# Side-chain swaps in an antibody Fv against a plant TFIIB cyclin-like domain

The starting design was an antibody Fv modelled against a TFIIB cyclin-like domain-containing protein from flowering plants.

Target: MFVWNKSITPCRRSTISVAAAVIYIISQLSDERKLLKDISLATGVAEGTIRNSYKYLYPYVSRLIPSWYAKEEDLKNLSSP

Starting design: VH: EVQLQQSGPELVQPGASVKISCKTSGYAFIGLAYHWVKQSHGKSLEWIGGILSVIDVTSYKQSFKDKATLTVDKSSSTAYMELNSLTSEDSAVYYCATPNFLYWGQGTLVTVSA VL: DILLTQSPAILSVSPGERVSFSCRASQSVRKRLHWFQQRINGSPRLLIEYASQSVSGIPSRFSGSGSGTDFTLTINSVESEDIADYYCQQDYSKTVTFGSGTKLEIK

Co-folded model of the target and the binder:
């Protein structure tokens, strides 16, 4: 997964599965953390699919989440993929 | 290929408002967040603010809080910036960009004439 | 807001020379300092991210170094296409800021 690099195709990850994983990241950084199951039910994306997309997004989280939404130190508290 | 296509140049009168669009094509999730940047002629880049469209959260540089309003239409992958109460100091090129600043729009020239 | 001061305002060098751009932050930004090139009539182009990390598609002659408050962008052998303005930018704080810029001239 390499969503910010045009040499890496997004066809390995569907748009909705990437969106669900981003929502999962945002949820973990908010005051109301949601379980992966809750994100799965809300988005209609299977938990395994979200987890796989999350695994690929995790190394790039500091580039995906604007500094004005979450500090770099708060990013350390994201669940390990 | 990721592209951010901005609306064309604007020539407006003082006191008016202008709404600049930034349409994202290519990788779909990139339209989830945007930055907006101002560059007056011959000057440095100035961050205006950003929008995280997934949850409709915005952040503005303090000096732009009463000047700019950021929105996104997720269905069209189009971000918007509205500038109100225009003065000559608002004459500049305005850019939209992805959260990592890897992709930038081509810029929109706004000219405020008396 | 974190002020980024670039020096000098103008660098004038001959093709093939090594050139270095300085960016100093008013407080530590750790490694969250990024470098951009802007050619005349062009949009900014990301050259180096996180102080020293290369960006795909950018010539290897561009490199970056530093952390905290003192940062350097280096072009090992300047080419005529490198005529541009160069900016540093930080996203460590909630308010993103850009440096004052350095203009590179080829003579």

Numbering is sequential along each chain. Heavy-chain CDR-H1 and CDR-H2 covered a hydrophobic patch that included target V18, V22, I23, I26 and L64, while CDR-H3 met target W4. Both chains surrounded target W68, in a loop. Light-chain R32 and E49 formed salt bridges with target E72 and R63, respectively.

All structures were computed, and every verdict on binding came from a predicted interface rather than a measurement.

## Trial 1: light-chain R32→Q + S56→P

These swaps were predicted to be harmless. In CDR-L1, Q32 still lay against target E72 but gave up the salt bridge. In CDR-L2, P56 reached target K6, where serine had made no lasting contact. The pose shifted and light-chain Y50 hydrogen-bonded to target E72, perhaps compensating. The starting design remained the running best.

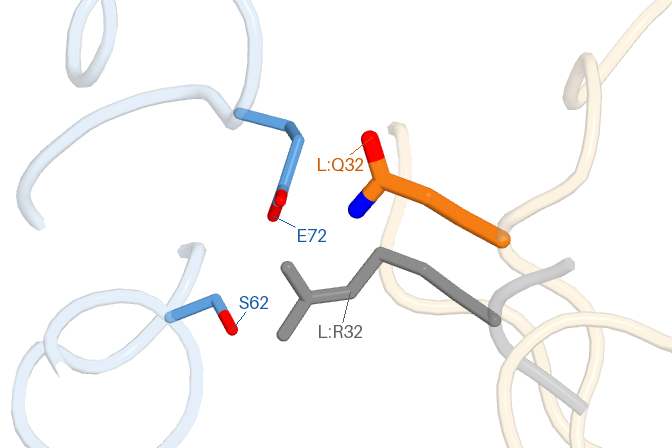
Light-chain R32→Q near target S62 and E72, with the old side chain gray, the new one orange and target residues blue. Dashes in these pictures mark polar contacts in a single prediction; the description keeps to bonds found in a majority of the models.

## Trial 2: heavy-chain Y27→L + F29→Y

The prediction for this CDR-H1 pair was neutral, and it was not kept. F29 had rested against target W4, V18 and L64, whereas the more polar Y29 only grazed target F2, V3 and W4 in a shifted pose. Position 27 stayed peripheral. The phenylalanine's contacts therefore seemed dispensable.

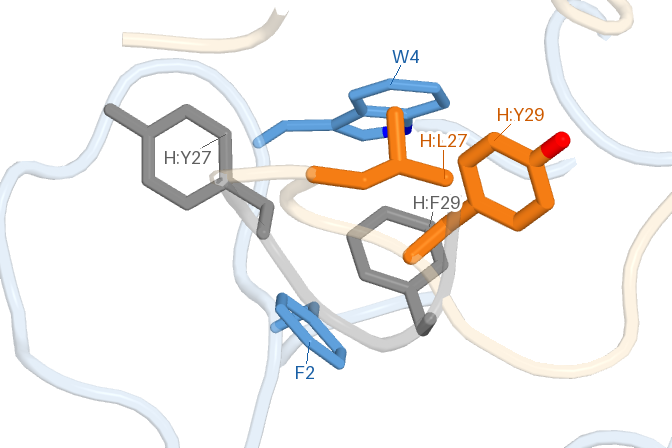
Heavy-chain Y27→L + F29→Y near target F2 and W4, with the old binder overlaid on the new pose.

## Trial 3: heavy-chain I51→V + light-chain R32→D

Together these were predicted to be harmful and were dropped. The variant could not be placed reliably. Aspartate replaced the salt-bridge partner of target E72 with a like charge, so repulsion was plausible. Heavy-chain I51 had only brushed target W68, but its swap could not be excluded as a cause.

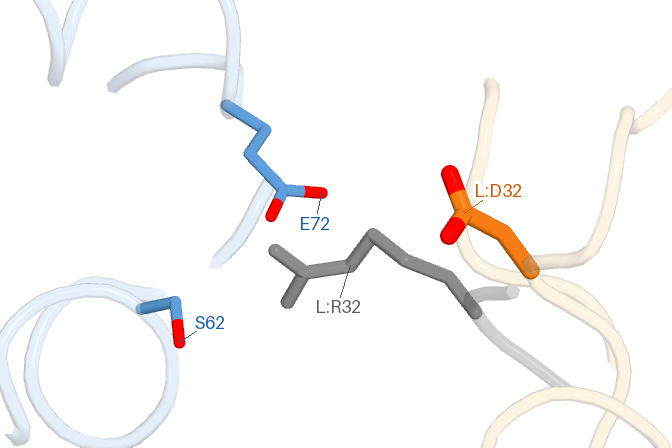
Light-chain R32→D beside target S62 and E72.

## Trial 4: light-chain Y50→V + Q53→P

Both CDR-L2 swaps together proved harmless in the prediction, leaving the running best unchanged. Y50 had skimmed target S62 and R63, and Q53 only the latter. Neither replacement held a contact, suggesting that these light touches had contributed little.

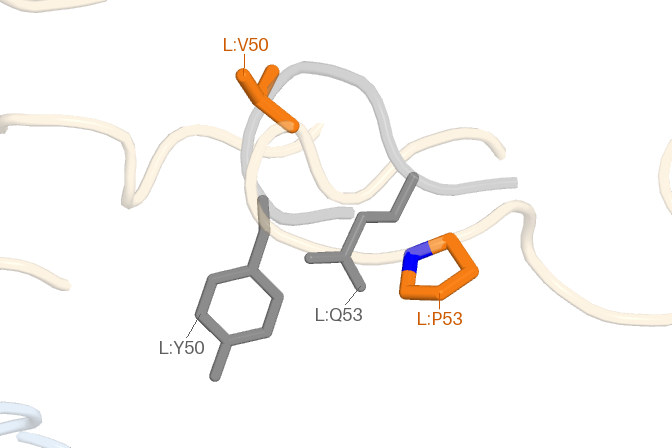
Light-chain Y50→V + Q53→P, with the old binder overlaid on the new pose and no target residue close enough to draw.

## Trial 5: heavy-chain F29→K + light-chain D91→H

This combination was predicted to be harmful and was discarded. No dependable pose emerged. Lysine put a charge where phenylalanine had met hydrophobic target W4, V18 and L64. Histidine altered the CDR-L3 residue that had made a backbone hydrogen bond to target S67. Either could have been responsible.

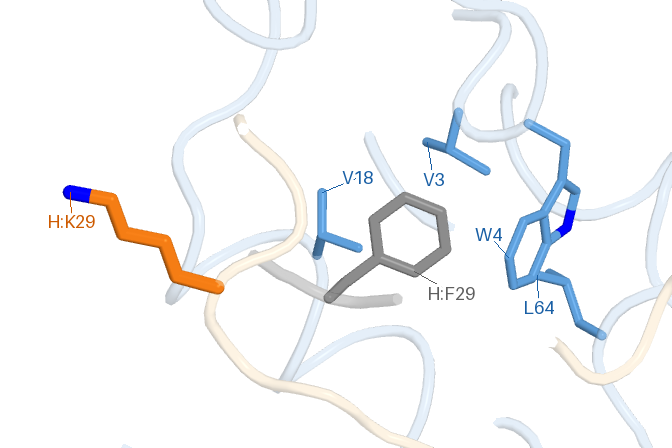
Heavy-chain F29→K overlaid on the earlier design's pose, with target V3, W4, V18 and L64.

## Trial 6: heavy-chain N100→Q + F101→G

Predicted to be harmless, this CDR-H3 pair was not adopted. The longer Q100 leaned on target R63, whereas N100 had met target W4. Position 101 had no persistent target contact either way, which may explain why losing its ring was tolerated.

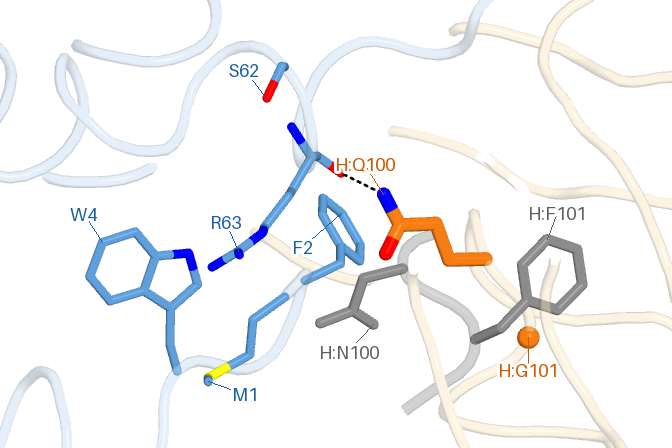
Heavy-chain N100→Q + F101→G with target M1, F2, W4, S62 and R63.

## Trial 7: heavy-chain F29→L + T58→N

These swaps left predicted binding essentially unchanged and were set aside. L29 kept none of the phenylalanine's contacts, again suggesting that the ring was not essential. In CDR-H2, N58 grazed target W68 just as threonine had.

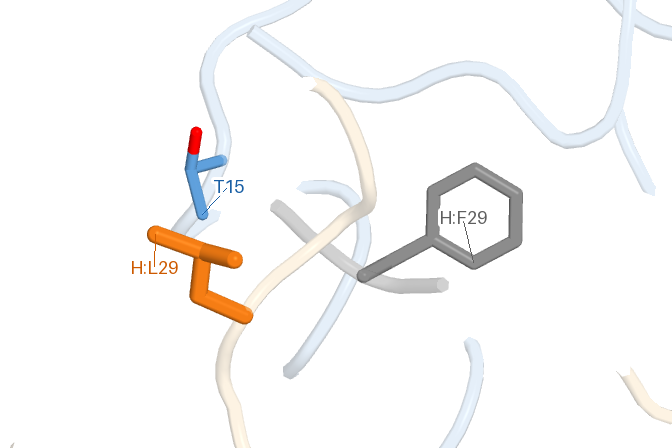
Heavy-chain F29→L near target T15, with the old binder overlaid on the new pose.

## Trial 8: heavy-chain V57→A + P99→A

The two alanines were predicted to be helpful and gave a new running best. In CDR-H2, A57 settled against target W68, which valine had only brushed. In CDR-H3, P99 had rested on target W4, while A99 lightly touched target R63.

The pose shifted, bringing heavy-chain I30, A33 and V54 against target T15, P66 and V22, respectively. Heavy-chain L32 left target V22, and light-chain S93 lost its backbone hydrogen bond to target S67. Smaller side chains may have allowed closer seating, although neither swap was tested alone.

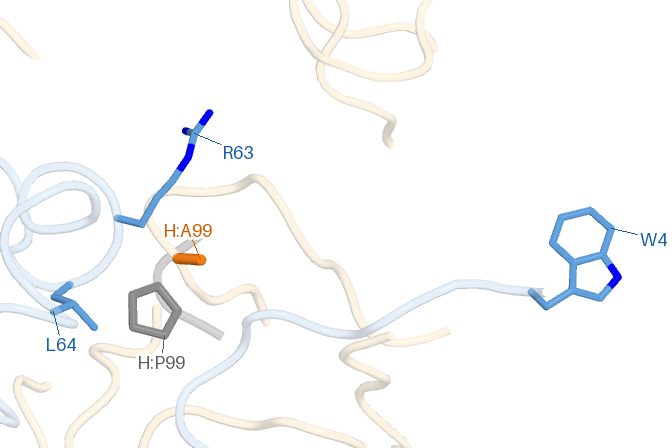
Heavy-chain P99→A with target W4, R63 and L64.

## Trial 9: heavy-chain A33→L + I55→Q

This pair was predicted to be very harmful and was rejected. The model offered no trustworthy placement. Leucine may have been too bulky where A33 met target P66, and polar glutamine may have been a poor substitute for isoleucine against target I26 and Y69.

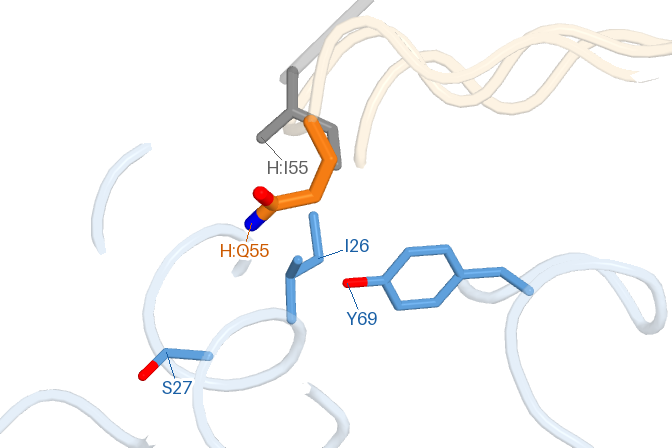
Heavy-chain I55→Q overlaid on the earlier design's pose, with target I26, S27 and Y69.

## Trial 10: heavy-chain V54→L + light-chain R32→N

The prediction found these swaps helpful, and both entered the running best. Heavy-chain L54 lay against target V22, where valine had also reached I23 and I26, so contacts there did not explain the gain. Light-chain R32 had by then only glancing contacts, and N32 just brushed target E72. Nearby, light-chain R30 gained a salt bridge with target E73, a possible source of the benefit.

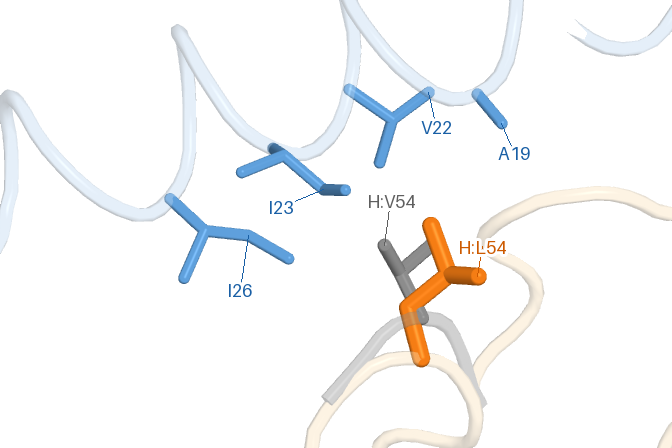
Heavy-chain V54→L with target A19, V22, I23 and I26.

## Trial 11: heavy-chain G31→I + L52→M

These swaps were predicted to be helpful and were carried forward. In CDR-H1, glycine had scarcely reached target V22 and L64, whereas I31 nestled against both and V18. In CDR-H2, flexible M52 kept leucine's contacts with target I26, W68 and Y69 and added P66. Fuller hydrophobic coverage probably outweighed the loss of two contacts, heavy-chain A99 with target W4 and light-chain K94 with target W68.

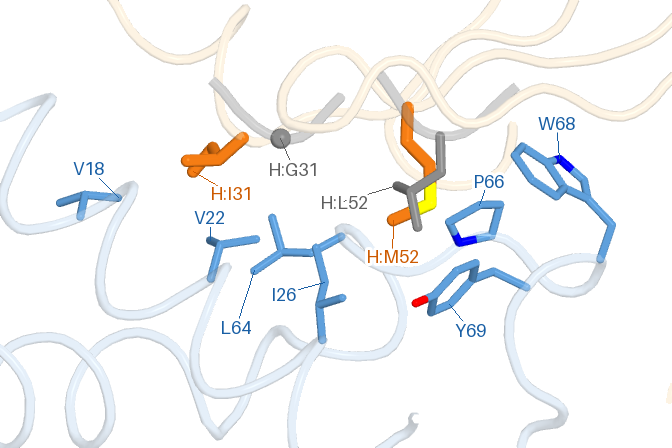
Heavy-chain G31→I + L52→M with target V18, V22, I26, L64, P66, W68 and Y69.

## Trial 12: heavy-chain N100→Q + light-chain D91→S

A harmful effect was predicted for this pair, which was not retained. Heavy-chain N100 had only skimmed target S62 and R63, while Q100 met target P66 and hydrogen-bonded to S67. Light-chain position 91, however, loosened its hold on target S67. Because N100→Q had been tolerated in trial 6, D91→S was the likelier cause, though the background differed.

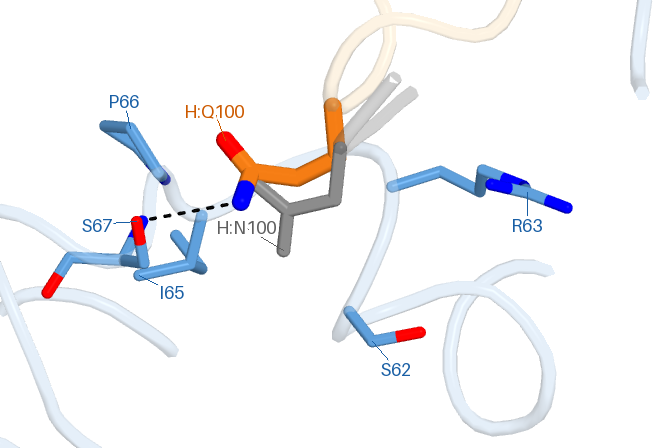
Heavy-chain N100→Q with target S62, R63, I65, P66 and S67.

## Trial 13: heavy-chain I31→P + light-chain Y50→R

This combination was predicted to be strongly harmful, so the running best stood. Heavy-chain P31 lost the contacts with target V18, V22 and L64, and in the shifted pose heavy-chain L54 left target I23. Light-chain R50 formed a salt bridge with target E72, where tyrosine had rested, but this apparently could not offset the lost hydrophobic packing.

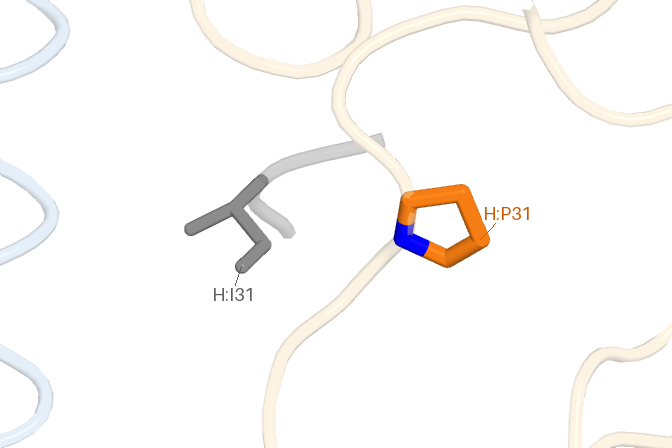
Heavy-chain I31→P, with the old binder overlaid on the new pose and no target residue close enough to draw.

## Trial 14: heavy-chain M52→K + S59→D

The two charged CDR-H2 swaps were predicted to be severely harmful and were abandoned. In a different pose, K52 kept target W68 and Y69 but lost I26 and P66. New hydrogen bonds joined K52 to the target Y69 backbone and D59 to target W68, which serine had simply lain against. These probably did not repay the cost of placing charges on a hydrophobic surface.

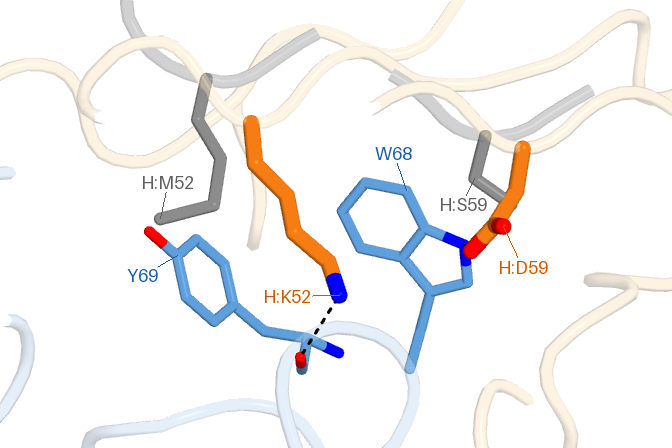
Heavy-chain M52→K + S59→D near target W68 and Y69, with the old binder overlaid on the new pose.

## Trial 15: heavy-chain A99→L + N100→Q

Enlarging these CDR-H3 residues was predicted to be harmless, and the running best stayed. L99 met target R63 as alanine had, while Q100 made firmer contact than asparagine, against target R63 and P66. This second tolerated appearance of Q100 strengthened the suspicion of light-chain D91→S in trial 12.

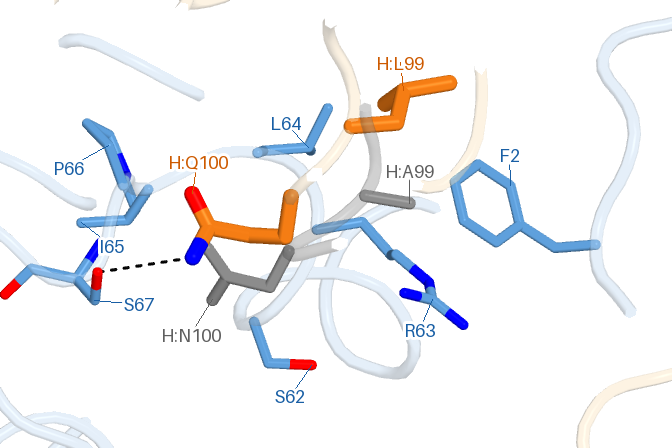
Heavy-chain A99→L + N100→Q with target F2, S62, R63, L64, I65, P66 and S67.

## Trial 16: heavy-chain H35→F + L54→V

These swaps were predicted to be highly harmful and were not kept. F35 pressed against target P66 and W68, which histidine had only grazed, and V54 exchanged target I23 for I26 while keeping V22. The pose shifted, and heavy-chain I31 lost target V18, V22 and L64, despite new contacts from heavy-chain F29 and I30. Since earlier running bests had carried V54, crowding by F35 was plausible but unproven.

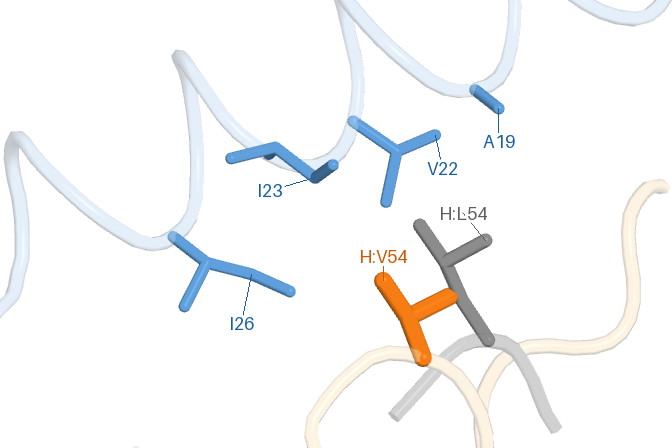
Heavy-chain L54→V with target A19, V22, I23 and I26.

## The resulting design

The overall best came from trial 11 and carried heavy-chain G31→I + L52→M + V54→L + V57→A + P99→A and light-chain R32→N. Its predicted binding was far better than that of the start, with moderate confidence in the interface.

Final design: VH: EVQLQQSGPELVQPGASVKISCKTSGYAFIILAYHWVKQSHGKSLEWIGGIMSLIDATSYKQSFKDKATLTVDKSSSTAYMELNSLTSEDSAVYYCATANFLYWGQGTLVTVSA VL: DILLTQSPAILSVSPGERVSFSCRASQSVRKNLHWFQQRINGSPRLLIEYASQSVSGIPSRFSGSGSGTDFTLTINSVESEDIADYYCQQDYSKTVTFGSGTKLEIK

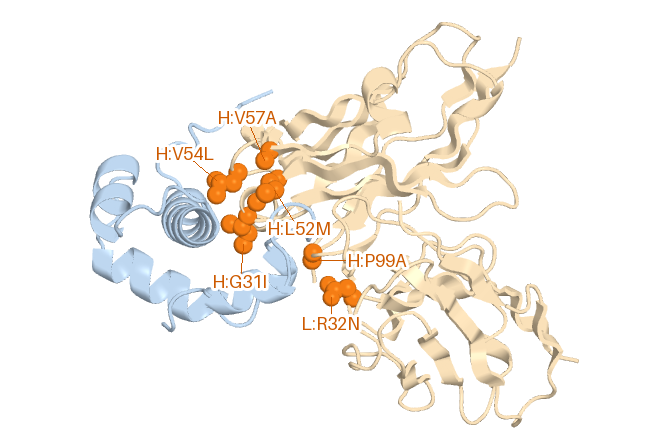
The final complex, with the target pale blue, the binder pale orange and side chains that differ from the start as orange spheres.

## What this target wants from a binder

The predictions favored hydrophobic coverage of the target's helices and adjoining loop. Heavy-chain I31 covered target V18, V22 and L64, and M52 spanned target I26, P66, W68 and Y69. Heavy-chain L54 and I55 extended this surface to target I23 and I26. Small residues at heavy-chain 33, 57 and 59 fitted against target P66 and W68, alongside framework W47.

Around this core, the favored design paired light-chain R30 with target E73 and E49 with target R63, and kept light-chain D91 against target S67. Heavy-chain 99 and 100 tolerated larger side chains.

Because swaps came in pairs, the cautions remain inferences. The predictions disfavored designs with charged or more polar replacements in the CDR-H2 core, added bulk at heavy-chain 33 or 35, or proline at heavy-chain 31. They also disfavored those with lysine at heavy-chain 29, aspartate at light-chain 32, or a replacement for light-chain D91. New hydrogen bonds and salt bridges did not rescue variants that lost the central hydrophobic contacts.